# A nanobody meets the helices and loops of an rRNA methyltransferase

The surface this nanobody covers is a patch of helices, rich in aromatic and aliphatic side chains and bordered by loops that offer hydrogen bonds. It belongs to ribosomal RNA large subunit methyltransferase H from a Gammaproteobacteria bacterium. Every structure and every effect on binding described here is computed rather than measured.

Target sequence: MRLEVISISNKLTKWEDETLRFYLKQISSFANITIQNIKPAQGRNLSIREVQTNEEKNISKRIKPDSLIISFDRKGKQLDSLQFADLTQKFLSSGRSCSLIIGGSYGLSESFLAKSDHVISFSALTFPHKLFKILLIEQLYRSITIIQNKSYHK

Starting nanobody: QVQLQESGGGLVQAGGSLRLSCAASGTGFTLILMGWYRQAPGKERELVAGITLYGLPFYADSVKGRFTISRDNAKNTVYLQMNSLKPEDTAVYYCAVLATSRLNPDDSYDYWGQGTQVTVSS

The predicted pose of the binder on its target:
Amino acid sequence: MRLEVISISNKLTKWEDETLRFYLKQISSFANITIQNIKPAQGRNLSIREVQTNEEKNISKRIKPDSLIISFDRKGKQLDSLQFADLTQKFLSSGRSCSLIIGGSYGLSESFLAKSDHVISFSALTFPHKLFKILLIEQLYRSITIIQNKSYHK
Amino acid sequence: QVQLQESGGGLVQAGGSLRLSCAASGTGFTLILMGWYRQAPGKERELVAGITLYGLPFYADSVKGRFTISRDNAKNTVYLQMNSLKPEDTAVYYCAVLATSRLNPDDSYDYWGQGTQVTVSS
Repeated sequence: MRLEVISISNKLTKWEDETLRFYLKQISSFANITIQNIKPAQGRNLSIREVQTNEEKNISKRIKPDSLIISFDRKGKQLDSLQFADLTQKFLSSGRSCSLIIGGSYGLSESFLAKSDHVISFSALTFPHKLFKILLIEQLYRSITIIQNKSYHK
Repeated sequence: QVQLQESGGGLVQAGGSLRLSCAASGTGFTLILMGWYRQAPGKERELVAGITLYGLPFYADSVKGRFTISRDNAKNTVYLQMNSLKPEDTAVYYCAVLATSRLNPDDSYDYWGQGTQVTVSS
């Protein structure tokens, strides 16, 4: 398994699921991508720290041993499409499992980000994480088309 | 709540063109995806085309090269330009929107229009 997307999100709607499946179908001959959705932390009067701790515990259970950990967070290094494609090529060629992490509404803690091999941002602006998941999968598709020298980017 | 108003359906001869539009109204939401599904008699509803908030389109294989989707974010409106229409394109076309609340960004919801009939005669 080359890429695992681990996301804190509620259940996918039909339209959301079909959009992700459309892109995953386009990628399937080049990379094996799975998506795991973990429900947001729930409970009365949880602090931001408690939400993050609970969600990060559940994320950590899903990360395979010896996996590259790539966290997507607005505090990360901002990449353009070509820079992200270069990094994606490195992930795909490494031979290691790769876990792509999207946190919940409160994001990922500083301690979790510090454990990550890469911390990436597509924008300094805050996005709903449901939009960000779609953007991530689209950017992976775009990166693969660059690697395959296809005209998607022309 | 998001409400959808479709227009532009009708009867057209094979090889002809139609342009569908769908305007979304409501406050407190972000329109993540806008697009179109269709349902022919006796068949299941199927995805036709979609377009993301940032203008990235995608199409069902059966309509690639013939249909073009676009959106105007200032008007919260999505358009489907349908060219080179075939009798098998005959269906009720439903506007579809994936929206999220700014107050509860962990939740998203599909919204559907009432549908507009497209009939392509041979």

Residues are numbered sequentially along each chain, without an antibody numbering scheme. Changes are always in the binder, and each mutant is built on and compared with the parent sequence, meaning the best design so far.

## The helical face

The first mutant combines Tyr54Leu in CDR2 with Ala96Ile in CDR3. Tyr54 lies against the target's Phe127, Leu131 and Leu135, while Ala96 meets its Trp15. If this pair is tested, it is predicted to come out far ahead of the parent sequence.

Leu54 keeps target Phe127 and Leu135, Ile96 stays on Trp15, and the binder's Phe58 gains target Tyr23. Isoleucine may fill the space beside the tryptophan more fully, and leucine may suit a greasy patch better than a ring with a hydroxyl. Neither can be credited alone, and both are carried forward.

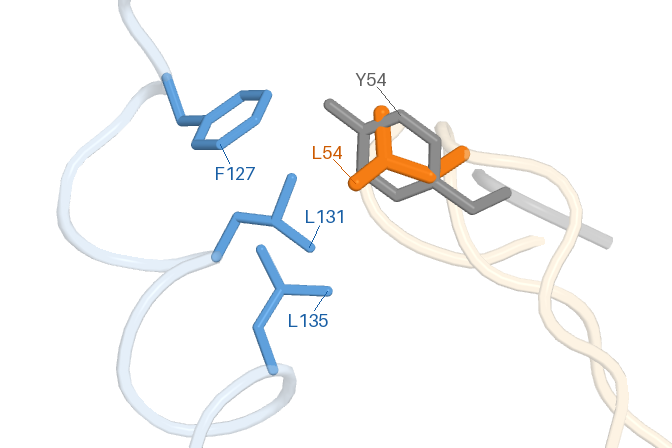
Tyr54Leu, with the old side chain in gray, the new one in orange, and target Phe127, Leu131 and Leu135 in blue. Each close-up shows one of several predicted models, with close polar atoms joined by dashes; only those that persist from model to model count as bonds in the text.

Next come Ile32Leu in CDR1 and Gly50Trp in CDR2. Ile32 rests on target Pro128 and Leu131, and Gly50 only grazes Trp15. The binder bearing both changes underperforms the parent sequence in the prediction, so they are dropped.

Trp50 spreads across target Trp15, Thr19, Phe22 and Tyr23, but the binder's Phe58 loses Thr19 and Tyr23, and Leu32 loses Pro128. The new ring may simply compete for surface that was already well covered.

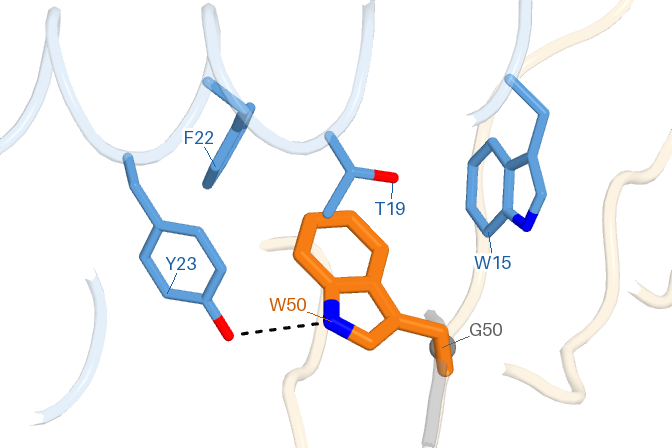
Gly50Trp beside target Trp15, Thr19, Phe22 and Tyr23.

## CDR3 along the polar rim

Asp106Lys reverses a charge in CDR3. The aspartate hydrogen-bonds to target Ser105 and His129, and through its backbone to Asn10. As a variant of the parent sequence, Asp106Lys is a weaker predicted binder and is not kept.

The lysine makes only glancing contact with target Asn10, Ser105 and Lys130. A short hydrogen-bond acceptor probably suits this spot better than a long cation placed near another lysine.

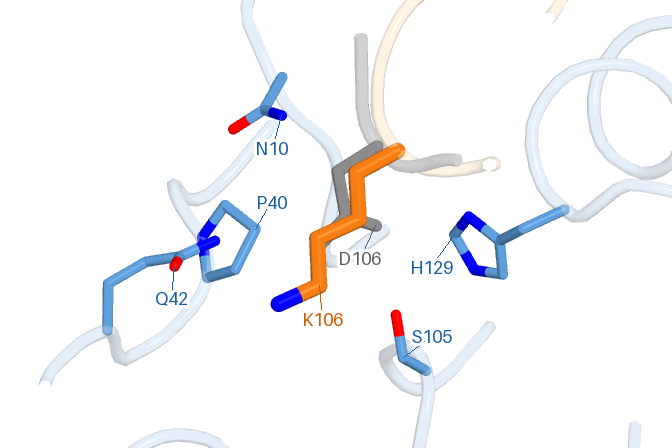
Asp106Lys with target Asn10, Pro40, Gln42, Ser105 and His129.

Two residues along, Ser108His replaces a serine that hydrogen-bonds to target Glu16 and touches Lys130. The change leaves the nanobody a stronger predicted binder, and it joins the parent sequence.

His108 keeps the bond to Glu16 while leaning on both that residue and target Phe132. The likely advantage is that an imidazole offers a polar group and a flat packing surface together. Elsewhere, the binder's Ile32 shifts onto Phe132, and its Thr52 gains a hydrogen bond to target Glu138.

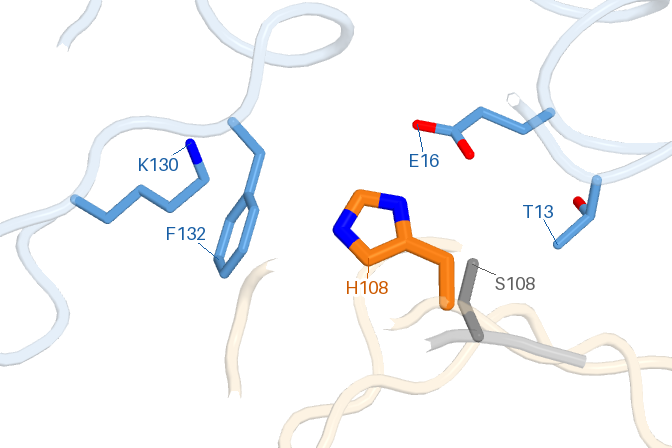
Ser108His with target Thr13, Glu16, Lys130 and Phe132.

Leu98Ala is then paired with the reversal His108Ser. Leu98, also in CDR3, sits against target Thr13, Trp15 and Glu16, while His108 spans Glu16 and Phe132. Here is a mutant whose computed binding falls far below that of the parent sequence, which stays as it is.

Ala98 hardly reaches the target. Ser108 hydrogen-bonds to Glu16 and Lys130, but target Phe132 loses contact with binder positions 32, 100 and 108. Lost packing at either changed site could explain the drop.

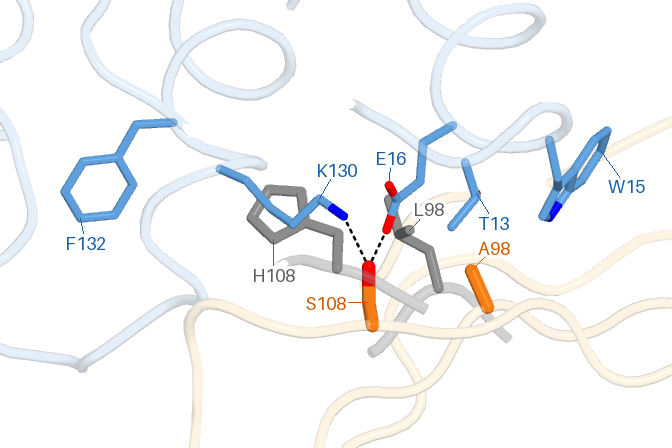
His108Ser and Leu98Ala with target Thr13, Trp15, Glu16, Lys130 and Phe132.

## Along the Trp15 helix

Tyr59Arg alters a CDR2 residue that only brushes target Phe22. If tested, it is expected to come out about level with the parent sequence. Arginine is just as marginal to the interface, which probably explains why such different chemistry matters so little. Tyr59 stays.

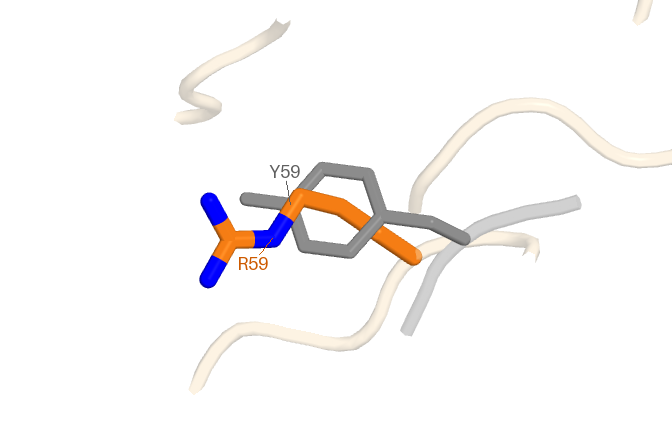
Tyr59Arg, with no target residue close enough to be drawn.

Ile96Tyr puts an aromatic ring where isoleucine lies against target Trp15. The binder bearing it is predicted to underperform the parent sequence by a wide margin, and Ile96 is retained.

This mutant cannot be placed reliably on the target, so its contacts are unknown. One plausible reading is that the space accepts alanine or isoleucine but cannot hold a long, rigid tyrosine.

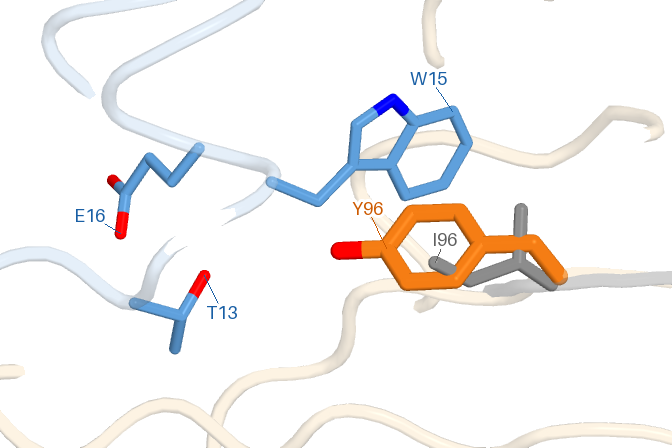
Ile96Tyr laid onto the parent's pose, with target Thr13, Trp15 and Glu16.

Asp110Phe changes a CDR3 residue that nestles against target Thr13 and Trp15, hydrogen-bonding to Thr13 and to the backbone of Trp15. This variant of the parent sequence is modelled as a far weaker binder and is set aside.

No trustworthy binding geometry emerges. The aspartate sits at the start of a target helix, where exposed backbone NH groups typically welcome an acceptor. Phenylalanine cannot play that part, and its bulk may add to the problem.

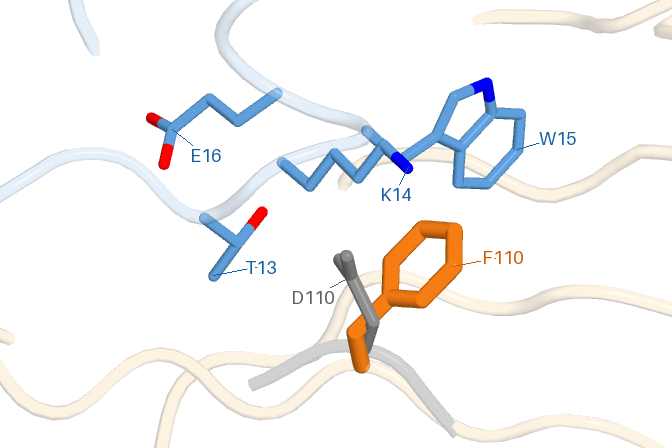
Asp110Phe laid onto the parent's pose, with target Thr13, Lys14, Trp15 and Glu16.

## The His129 loop and its neighbors

The next mutant carries Leu53Ile in CDR2 and Pro105Glu in CDR3. Leu53 contacts target Phe127, and the binder's Pro105 touches the target's Ser105. Together the changes leave the nanobody a stronger binder in the prediction, and both are adopted.

Ile53 now rests on target Leu135. Glu105 lies along Pro128, His129 and Phe132 and hydrogen-bonds to the backbone of His129 and Lys130, while the binder's Ile32 and Leu33 pick up target Ile134. A carboxylate anchoring this loop is an attractive explanation, though the hydrophobic repacking could matter too.

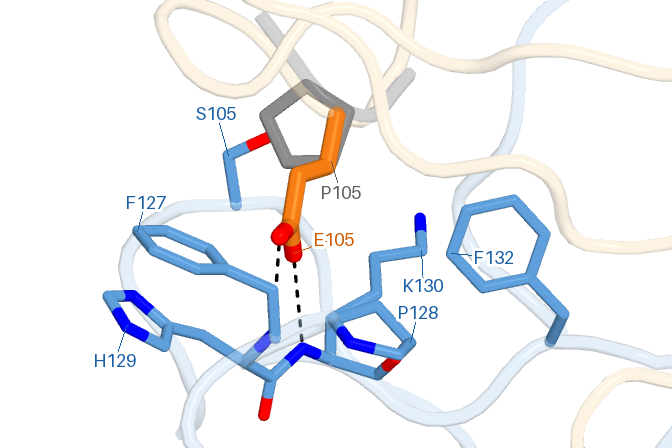
Pro105Glu with target Ser105, Phe127, Pro128, His129, Lys130 and Phe132.

Leu98Ala and His108Ser now return on this updated background. As before, Leu98 touches target Thr13, Trp15 and Glu16, and His108 engages Glu16 and Phe132. Here the nanobody carrying the pair falls far short of the parent sequence in predicted binding, and neither change is kept.

Ala98 holds only Glu16, and Ser108 bonds to Glu16 and Lys130 without covering Phe132. The newly adopted residues apparently cannot make up for shrinking these two side chains.

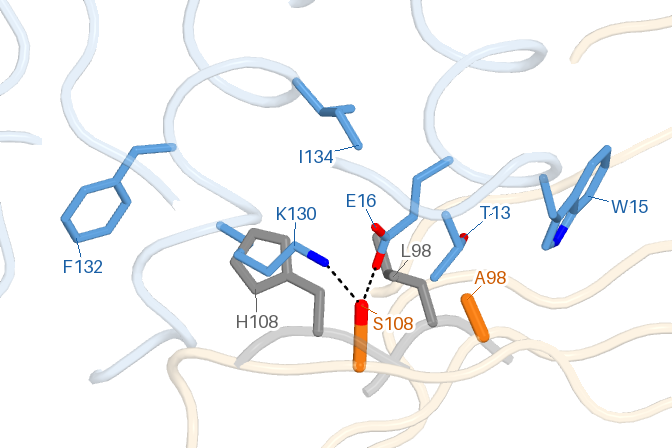
His108Ser and Leu98Ala with target Thr13, Trp15, Glu16, Lys130, Phe132 and Ile134.

Met34Ile in CDR1 arrives with Thr52Arg in CDR2. Met34 scarcely meets target Trp15, whereas Thr52 fits against Leu135 and Glu138 and hydrogen-bonds to the latter. If tested, this mutant is expected to finish far behind the parent sequence, so it goes no further.

Its placement is too uncertain to read contacts from. Arginine near a glutamate sounds appealing, but it may be too long for a site that fits threonine. Position 34 usually faces a nanobody's core, so the isoleucine could instead be disturbing CDR1.

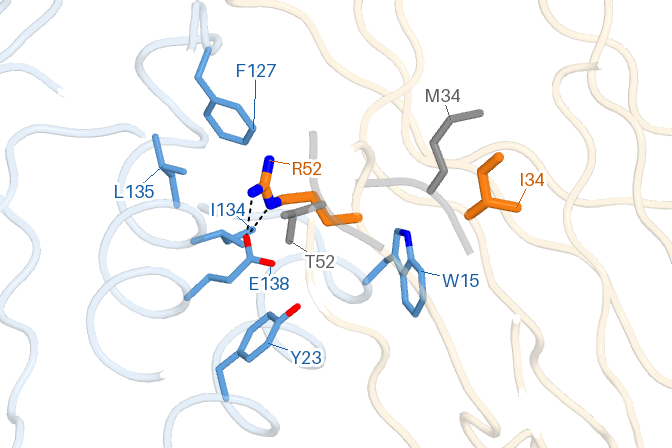
Thr52Arg and Met34Ile with target Trp15, Tyr23, Phe127, Ile134, Leu135 and Glu138.

## CDR3 around Thr13, Trp15 and Glu16

Ile96Ala and His108Ser restore two starting residues, replacing the isoleucine on target Trp15 and the histidine on Glu16 and Phe132. The binder bearing them is computed to underperform the parent sequence badly, and both are discarded.

Ala96 still touches Trp15, while Ser108 bonds to target Lys130 rather than Glu16. The binder's Ile32 also slips off Phe132 and Ile134. The contacts suggest trouble around position 108, but this pair cannot separate the two effects.

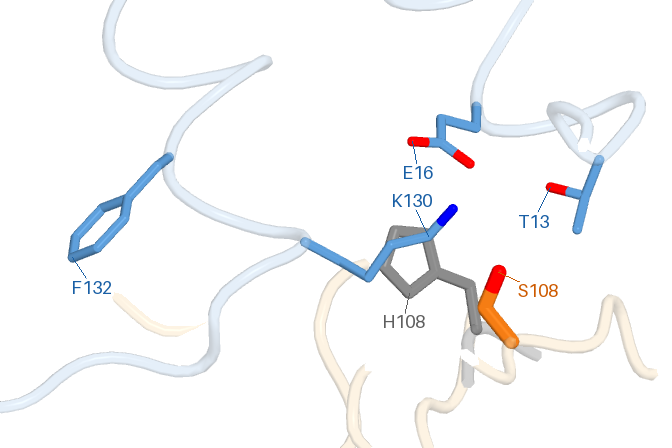
His108Ser with target Thr13, Glu16, Lys130 and Phe132.

Ile96Ala is next combined with Leu98Ala. Both old side chains press on target Trp15, and Leu98 also reaches Thr13 and Glu16. As a variant of the parent sequence, the double alanine is a much weaker predicted binder and is rejected.

No dependable complex is obtained. Trimming both residues probably removes too much of the hydrophobic cradle around the tryptophan.

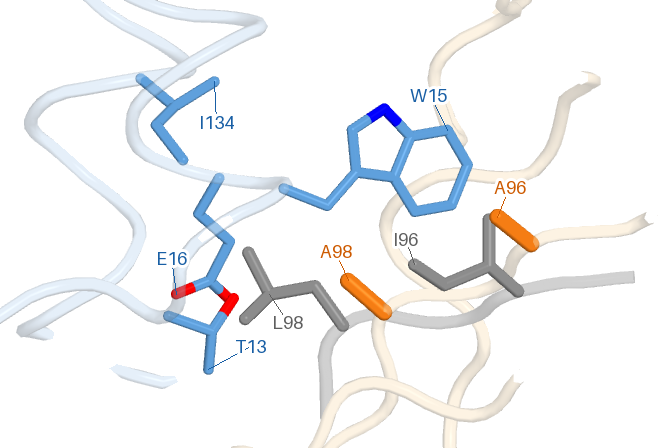
Leu98Ala and Ile96Ala with target Thr13, Trp15, Glu16 and Ile134.

His108Ser now appears alone, replacing the ring that lies between target Glu16 and Phe132. It leaves the nanobody a far weaker predicted binder, so the histidine remains.

Serine merely skims target Thr13 and Lys130, and the binder's Ile32 again loses Phe132 and Ile134, suggesting that histidine helps seat CDR1 as well. Because this change suffices for a large drop, the double mutants containing it say little about the separate costs of Ile96Ala and Leu98Ala.

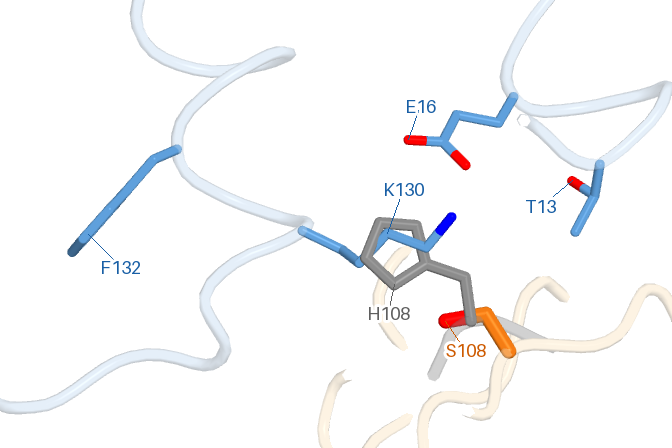
His108Ser as a single change, with target Thr13, Glu16, Lys130 and Phe132.

Asp110Asn swaps a carboxylate for an amide of nearly the same size. In this parent, Asp110 hydrogen-bonds to target Thr13 and to the backbone of Lys14 and Trp15. The result is a nanobody whose modelled binding lies far below that of the parent sequence, and the change is not adopted.

The mutant finds no convincing position on the target. Since asparagine and phenylalanine both fare poorly, bulk alone is an unlikely explanation. The start of this helix seems to need the negative charge, the paired acceptor oxygens, or both.

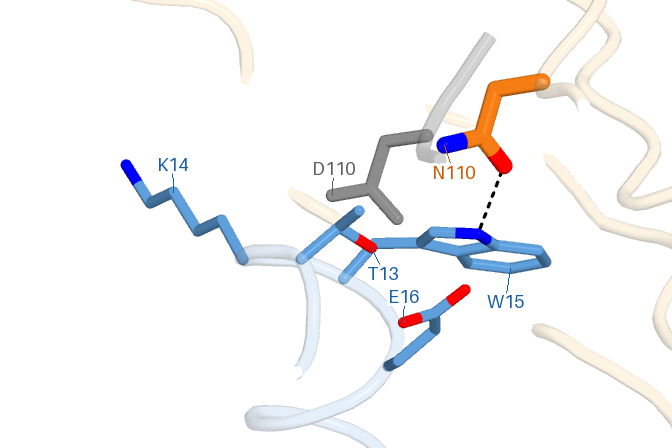
Asp110Asn with target Thr13, Lys14, Trp15 and Glu16.

## The whole interface

The best design carries Leu53Ile, Tyr54Leu, Ala96Ile, Pro105Glu and Ser108His. It is predicted to bind far better than the starting nanobody, although confidence in its modelled interface is only moderate.

Final sequence: QVQLQESGGGLVQAGGSLRLSCAASGTGFTLILMGWYRQAPGKERELVAGITILGLPFYADSVKGRFTISRDNAKNTVYLQMNSLKPEDTAVYYCIVLATSRLNEDDHYDYWGQGTQVTVSS

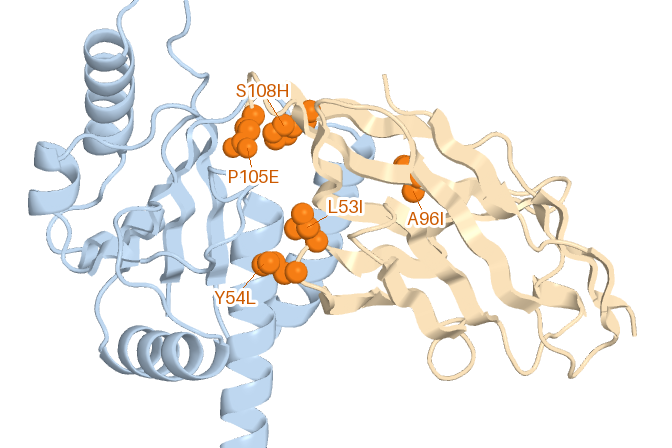
The final complex, with the target in pale blue, the binder in pale orange, and side chains that differ from the start as orange spheres.

On the helical face, the predictions favor medium-sized aliphatic side chains. The binder's Leu33, Ile96 and Leu98 gather around target Trp15, and its Ile32, Ile53 and Leu54 around Leu135. Beside them, binder Phe58 covers Thr19, Phe22 and Tyr23, and the compact Thr52 bonds to Glu138. Most of this evidence comes from contacts and paired changes, so individual contributions remain uncertain.

At the rim, the preferences are better isolated. The predictions favor aspartate at binder position 110 for the start of the Trp15 helix, histidine at 108 to span Glu16 and Phe132, and aspartate over lysine at 106. Glutamate at 105, reaching the backbone of the His129 loop, is favored in company with Ile53.

The changes to avoid, by the same predictions, are losing the carboxylate at 110, reversing the charge at 106, shrinking 108 to serine, putting tyrosine at 96, and cutting both 96 and 98 to alanine. Bulky residues at 50 and 52 also deserve caution, though each appears only alongside another change.